Researcher: This site mixes aromatic and aliphatic side chains with acidic and basic ones, so a binder must cover greasy surface without stranding polar groups. The target is the outer-membrane lipoprotein carrier protein of Helicobacter hepaticus.

Target sequence: ENLQSIEADFEQIAVNEDGVPTRYEGHIIGKMPSKVKWDYKAPLQKEIYMNKNEVIMYEPRLEQVSHSRLKDKADFLSILKSAKKHNDGTYHTKVDGIEYVLFIDKAQKPERIEFVDSMGVKTTLKLKNVKLNGAISDKKFVFVPPQGVEIVELHSR

Starting nanobody: EVQLVESGGGLVKPGGSLRLSCAASGRTFSYYAMAWFRQAPGKEREFVSAISHDGSTNYADSVKGRFTISRDNAKNSLYLQMNSLRAEDTAVYYCAAGPDGPLGYGSSFLYYWGQGTLVTVSS

Co-folded model of the target and the binder:
Amino acid sequence: ENLQSIEADFEQIAVNEDGVPTRYEGHIIGKMPSKVKWDYKAPLQKEIYMNKNEVIMYEPRLEQVSHSRLKDKADFLSILKSAKKHNDGTYHTKVDGIEYVLFIDKAQKPERIEFVDSMGVKTTLKLKNVKLNGAISDKKFVFVPPQGVEIVELHSR
Amino acid sequence: EVQLVESGGGLVKPGGSLRLSCAASGRTFSYYAMAWFRQAPGKEREFVSAISHDGSTNYADSVKGRFTISRDNAKNSLYLQMNSLRAEDTAVYYCAAGPDGPLGYGSSFLYYWGQGTLVTVSS
Repeated sequence: ENLQSIEADFEQIAVNEDGVPTRYEGHIIGKMPSKVKWDYKAPLQKEIYMNKNEVIMYEPRLEQVSHSRLKDKADFLSILKSAKKHNDGTYHTKVDGIEYVLFIDKAQKPERIEFVDSMGVKTTLKLKNVKLNGAISDKKFVFVPPQGVEIVELHSR
Repeated sequence: EVQLVESGGGLVKPGGSLRLSCAASGRTFSYYAMAWFRQAPGKEREFVSAISHDGSTNYADSVKGRFTISRDNAKNSLYLQMNSLRAEDTAVYYCAAGPDGPLGYGSSFLYYWGQGTLVTVSS
């Protein structure tokens, strides 16, 4: 209930209509009220820094940094904080029309989040090595651009 | 400069077919998801179909079985084969591309958008 921070390893599995899963691995950190960093390690490296509606994405393979603002307000921290327990022991929340189902392990830590996005892609986010409410420096959420990286300002249309 | 340019729109009778193309330039998109959206007059833009970087596809229910998305990474191009067209398919069709994002792949991480191509299905 009094979540202030979270740190975890993650595996993200997205299944499109043809049933072939796409699998990503990485590390996530989050700090209330709104700071989240996704550090994707495999198969493609990228770093995603989110604060409120601001998103910075760094893709080292492309030597590109993009800056955008979210239209959708779903973020990792808000899902964890807002989910309500149902009769089957799972926790549910709905953000911008998408229902997120949170599974909690025996140690009362988030284990898995399942959802279907607005394009019908079923996604499972599995969490391991979860640490709640540890100290996380604000500096870990600040992106410092590498020299020579192209910065692109983007807006969803 | 990175650009997406749609082509292949036009006027077609109900039951007809049309093939849309999207030519990407300025950077390869082989590692990005690509998608088609459409916007009918007076309506919100809506999802039509997407294809991931590995070729996996997804379709809106309203077009399943009639539309086929494909990509040709060597030509940096995206296609939409539209069969059995209906009046309800009339819209401006947009090509979009971007990397996969966390939590909800919706339009939030589609960085690049084309200007659209008009498809009119009419008797």

Modeller: Every structure and binding effect we discuss is predicted by computation, not measured. Each candidate is compared with the baseline, the best design so far.

Researcher: What happens on mutating binder asparagine 58 to histidine and tyrosine 111 to histidine?

Modeller: The pair is expected to hurt. In the baseline, Asn58 in CDR2 rests against target Glu17 and hydrogen-bonds to the backbone of target Met119, while Tyr111 in CDR3 lies against target Leu154. The candidate has no reliable pose, so the histidines' contacts are unknown.

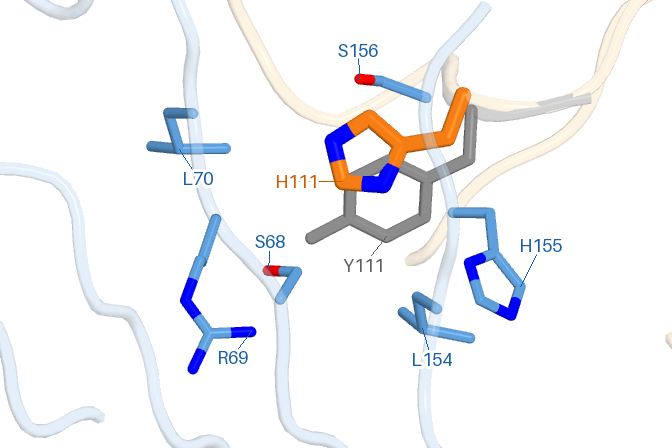
Tyrosine 111 to histidine near target Leu154 and His155, with the old binder overlaid on the new pose, the old side chain gray, the new orange and target residues blue. Dashes in these pictures mark polar contacts in a single prediction; the description keeps to bonds found in a majority of the models.

Researcher: What about serine 56 to arginine, asparagine 58 to histidine, tyrosine 105 to histidine and serine 108 to glutamate?

Modeller: These are expected to hurt too. Binder Ser56 and Asn58 originally engage target Asn16, Glu17 and Met119, whereas CDR3's Tyr105 and Ser108 make little contact. Disturbing CDR2 may be the cost, but the new placement is too uncertain to tell.

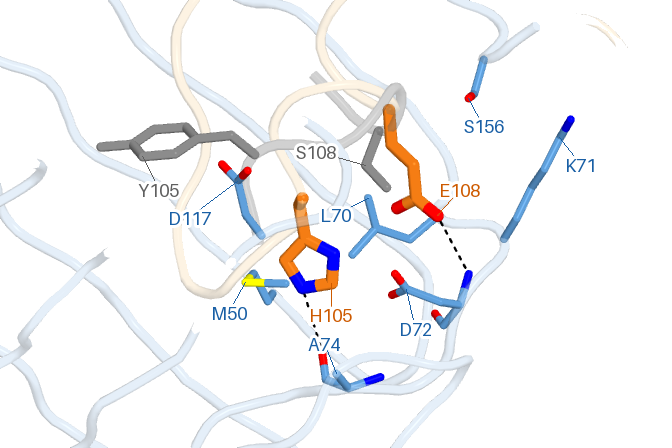
Tyrosine 105 to histidine and serine 108 to glutamate, with target Leu70, Lys71 and Asp72.

Researcher: And tyrosine 59 to arginine with tyrosine 105 to valine?

Modeller: That is also expected to hurt. Tyr59 in CDR2 leans on target Glu17 and hydrogen-bonds to it through its own backbone. Arginine could in principle pair with that acid, but no dependable pose emerges to show it.

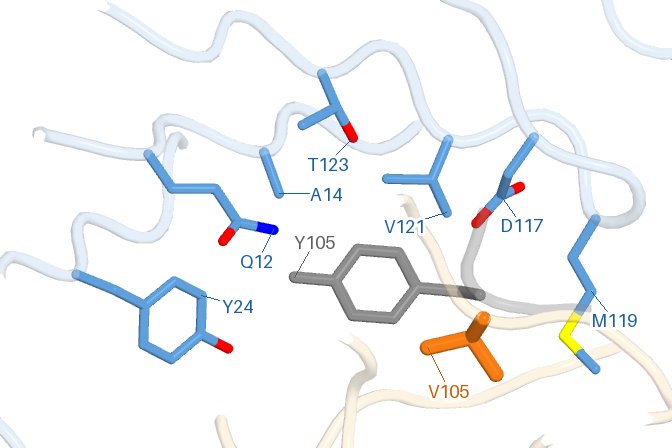
Tyrosine 105 to valine, with target Tyr24, Met119 and Val121.

Researcher: Suppose we change asparagine 58 to lysine and tyrosine 105 to phenylalanine?

Modeller: I expect that to hurt. Phenylalanine removes only a hydroxyl, while lysine replaces the compact amide that bonds to target Met119 with a long, charged chain. That makes lysine the likelier culprit, though the new contacts are unresolved.

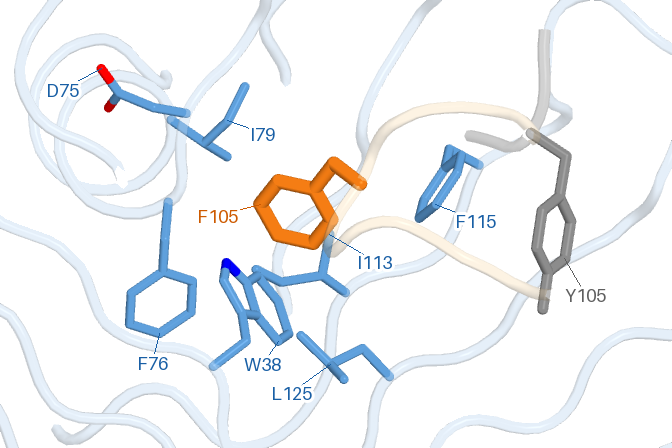
Tyrosine 105 to phenylalanine, with target Trp38, Phe76 and Phe115 and the old binder overlaid on the new pose.

Researcher: How about threonine 57 to arginine and proline 102 to phenylalanine?

Modeller: Little change is expected, so neither is kept. Arg57 in CDR2 retains the backbone bond to target Glu17 and adds a salt bridge to target Asp18. Phe102 in CDR3 keeps proline's contacts with target Trp38 and Ile48 and reaches Met50. Losses may offset this: binder Tyr59 leaves target Glu17, and binder Asp100 loses its hydrogen bond to target Tyr24.

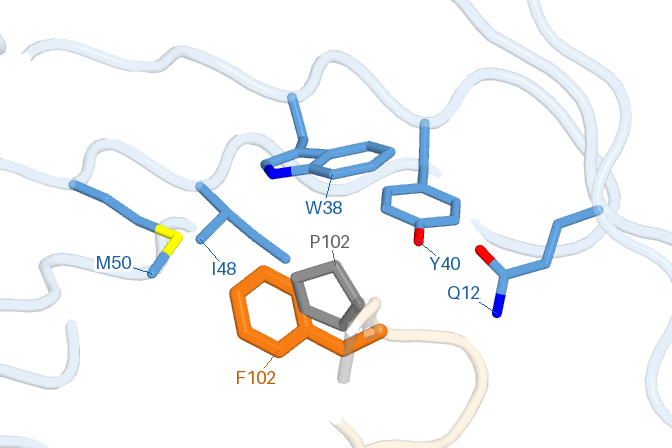
Proline 102 to phenylalanine, with target Trp38, Ile48 and Met50.

Researcher: What of asparagine 58 to alanine with leucine 103 to phenylalanine?

Modeller: Together they are expected to hurt. Leu103 in CDR3 nestles among target Trp38, Asp75, Phe76, Ile79 and Phe115, a mostly hydrophobic pocket. A rigid ring may fit less well, and alanine cannot make asparagine's side-chain hydrogen bond. Without a trustworthy pose, both explanations are conjecture.

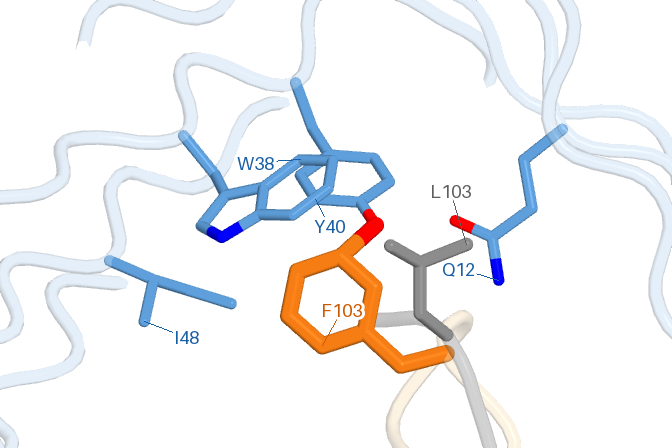
Leucine 103 to phenylalanine, with target Trp38, Tyr40 and Ile48 and the old binder overlaid on the new pose.

Researcher: And serine 56 to glycine with glycine 101 to leucine?

Modeller: This is expected to help slightly, and becomes the baseline. Gly56 gives up serine's packing and backbone hydrogen bond with target Asn16. In CDR3, Gly101 grazes target Gln12, Tyr40 and Lys46, while leucine brushes the greasier Ile48, Met57 and Leu70. Binder Tyr32 and Asn58 each lose a hydrogen bond, so the contacts do not readily explain the gain.

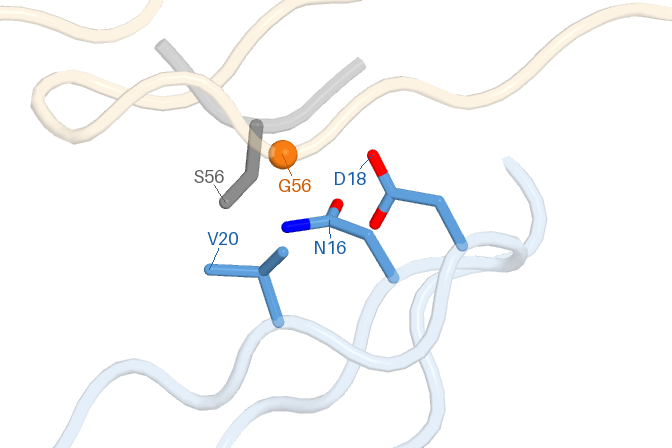
Serine 56 to glycine, with target Asn16, Asp18 and Val20.

Researcher: What follows from aspartate 54 to serine and serine 107 to glycine?

Modeller: They are expected to help, and both carry forward. Ser54 in CDR2 preserves the hydrogen bond to target Thr22 without a charge, perhaps making it cheaper to shed water. Position 107 in CDR3 hardly meets the target either way. Binder Asn58 regains its bond to target Met119, and binder Tyr32 and Asp100 settle against target Glu59 and Tyr24, although binder Tyr111 leaves target Ser68 and Leu154. Neither mutation can take sole credit.

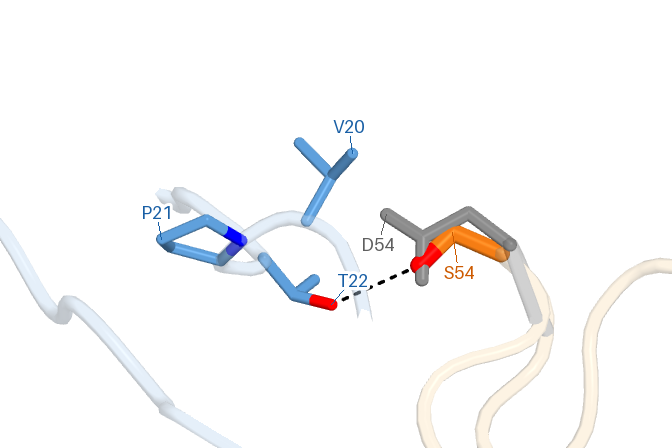
Aspartate 54 to serine, with target Val20, Pro21 and Thr22.

Researcher: How do threonine 28 to isoleucine and glycine 106 to serine fare?

Modeller: They are expected to make little difference, and the baseline stands. In CDR1, Thr28 only skims target Leu62, whereas isoleucine lies against Leu44, Arg61 and Leu62. In CDR3, Ser106 bonds to target Ser118 through its side chain, where glycine uses its backbone. Binder Arg45, Pro102 and Tyr112 each lose some packing, possibly cancelling the gains.

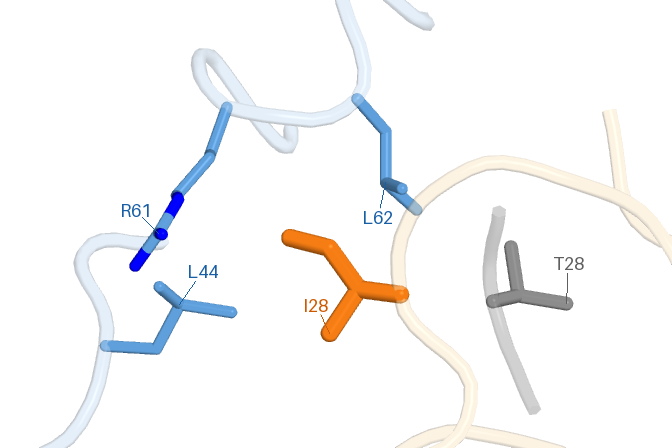
Threonine 28 to isoleucine, with target Leu44, Arg61 and Leu62.

Researcher: What about leucine 103 to tryptophan and leucine 110 to isoleucine?

Modeller: The expected effect is roughly neutral, so neither is adopted. The pose shifts, and Trp103 lies against target Met119 instead of filling leucine's pocket. Ile110, also in CDR3, loses close packing with target Val55, Ser68 and Leu154. New contacts, from binder Phe37 to target Arg157 and binder Ser52 to target Thr22, may compensate.

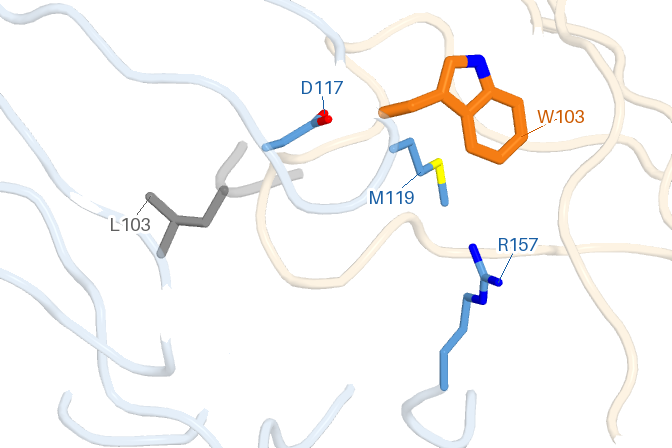
Leucine 103 to tryptophan, with target Asp117, Met119 and Arg157 and the old binder overlaid on the new pose.

Researcher: Consider alanine 35 to phenylalanine, proline 99 to methionine, tyrosine 105 to asparagine and glycine 107 to lysine.

Modeller: That set is expected to hurt. In a shifted pose, Phe35 in CDR1 gains contact with target Met119, position 99 in CDR3 trades target Met57 for Glu59, and position 105 abandons target Ser118 and Met119 for Ala74. Lys107 bonds to the backbone of target Arg157 but brings two positive charges together. That repulsion may contribute, as may contacts lost by binder Tyr31 and Tyr32.

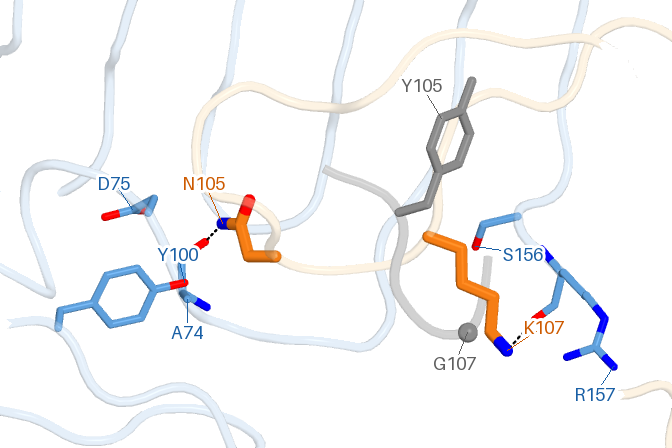
Tyrosine 105 to asparagine and glycine 107 to lysine, with target Ala74 and Arg157 and the old binder overlaid on the new pose.

Researcher: And proline 102 to alanine with glycine 106 to serine?

Modeller: This is expected to hurt, though with some doubt, and is not kept. Proline nestles against target Trp38, Tyr40, Ile48 and Met50. Alanine rests on target Trp38 and Leu125, with backbone bonds to Gln12 and Tyr40, while binder Ser106 adds a backbone bond to target Asp117. These bonds may not repay the loss of proline's packing and rigidity.

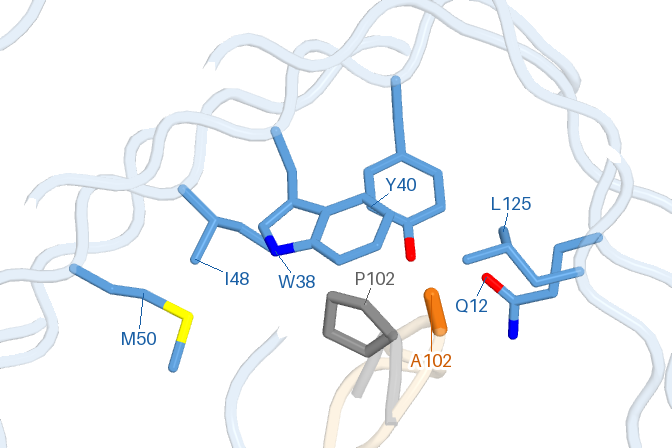
Proline 102 to alanine, with target Gln12, Trp38 and Tyr40.

Researcher: What do tyrosine 32 to arginine and leucine 103 to phenylalanine do?

Modeller: They are expected to hurt. Tyr32 in CDR1 hydrogen-bonds to target Glu59 and lies against it and Leu62, while arginine offers only a salt bridge to Glu59. Phe103 occupies the pocket, reaching target Ile113, Phe115 and Leu125, but the pose moves. Binder His53 and Asp100 lose hydrogen bonds to target Tyr24 and Lys46, suggesting that local gains cost fit elsewhere.

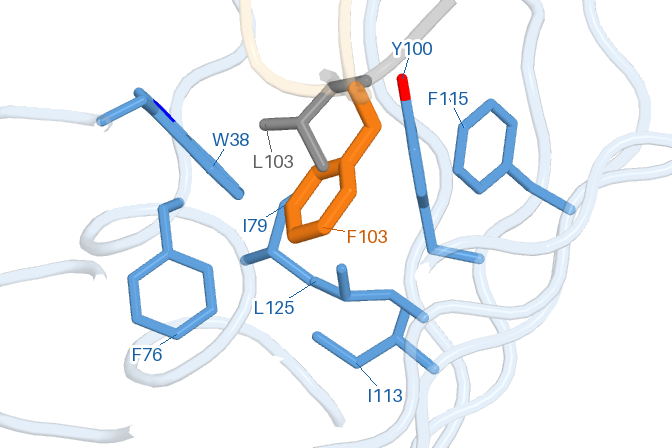
Leucine 103 to phenylalanine, with target Trp38, Phe76 and Phe115.

Researcher: How about tyrosine 32 to lysine with serine 52 to isoleucine?

Modeller: Expect these to hurt badly. Lysine lacks the ring that covers target Glu59 and Leu62, and isoleucine adds greasy bulk where CDR2's Ser52 just reaches the target's polar Asn16 and Thr22. Either could matter, but no credible pose shows how.

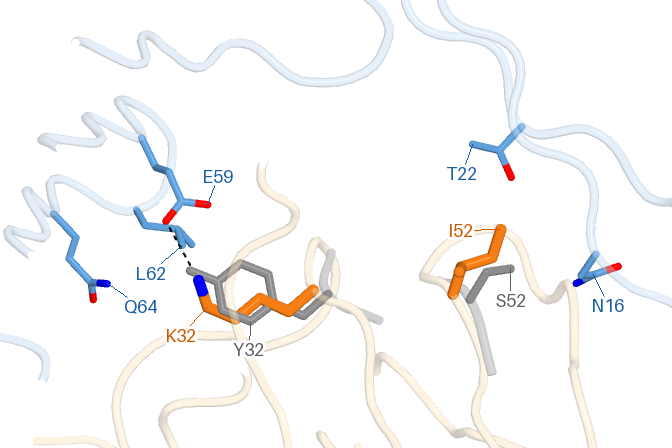
Tyrosine 32 to lysine and serine 52 to isoleucine, with target Asn16, Thr22, Glu59 and Leu62.

Researcher: Take serine 54 to asparagine, glycine 106 to serine, phenylalanine 109 to tyrosine and tyrosine 111 to glycine.

Modeller: This combination is expected to help, and becomes the baseline. Asn54 keeps the bond to target Thr22. Ser106 retains its backbone bond to target Ser118, bonds to the backbone of target Asp72 and touches Asp96 and Ile98. CDR3 positions 109 and 111, previously marginal, now pair backbone to backbone with target Arg157 and His155, and Tyr109 rests against target Met119. Glycine may let the loop approach the target's tail, but no candidate isolates it.

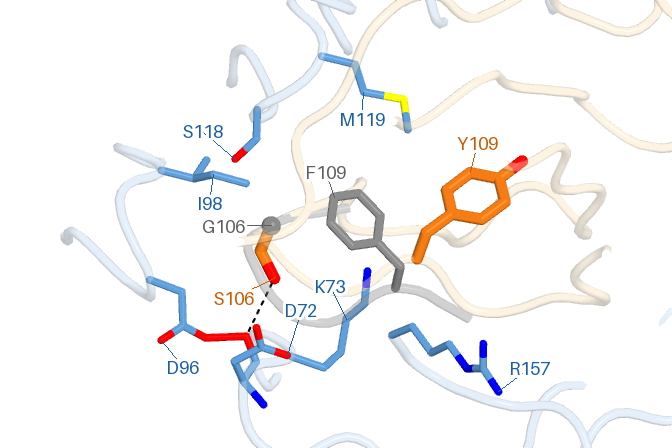
Phenylalanine 109 to tyrosine and glycine 106 to serine, with target Asp72, Ser118, Met119 and Arg157.

Researcher: And tyrosine 32 to arginine with glycine 56 to serine?

Modeller: That pair is expected to hurt greatly. It removes the ring against target Glu59 and Leu62 and restores serine near target Asn16, and the new contacts cannot be placed. Since the starting design accommodates Ser56, suspicion falls more on arginine.

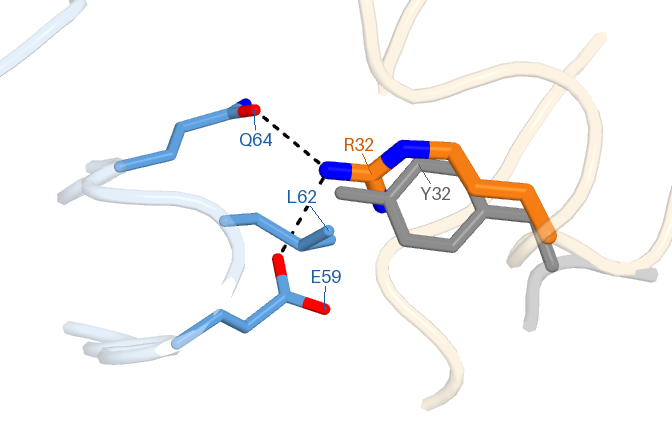
Tyrosine 32 to arginine, with target Glu59, Leu62 and Gln64.

Researcher: Which design is best overall?

Modeller: The one carrying Asn54, Gly56, Leu101, Ser106, Gly107, Tyr109 and Gly111. Together these mutations are expected to help greatly relative to the start, with moderate confidence in the modelled interface.

Final sequence: EVQLVESGGGLVKPGGSLRLSCAASGRTFSYYAMAWFRQAPGKEREFVSAISHNGGTNYADSVKGRFTISRDNAKNSLYLQMNSLRAEDTAVYYCAAGPDLPLGYSGSYLGYWGQGTLVTVSS

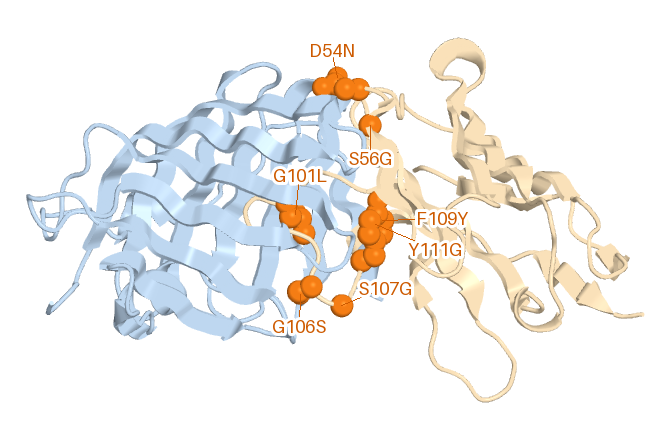
The final complex, with the target pale blue, the binder pale orange and side chains that differ from the start as orange spheres.

Researcher: What does this target want from a binder?

Modeller: The predictions favor compact hydrophobic residues in CDR3: Pro102 against target Trp38, Ile48 and Met50, and Leu103 against target Trp38, Phe76 and Ile79. Hydrogen bonds flank them, from binder Asp100 to target Tyr24, binder Ser106 to target Asp72 and Ser118, and the backbone of binder Tyr109 and Gly111 to the target's tail.

In the other loops, they favor tyrosine at 32 against target Glu59 and Leu62, a small neutral polar residue at 54 for target Thr22, and asparagine at 58 between target Asn16 and Met119.

They argue against replacing binder Asn58 or putting a positive charge at binder position 32. Every such candidate is expected to hurt, although each carries other mutations too. Larger rings at binder positions 102 and 103 bring no predicted advantage in these combinations, so weigh any added contact against those it displaces.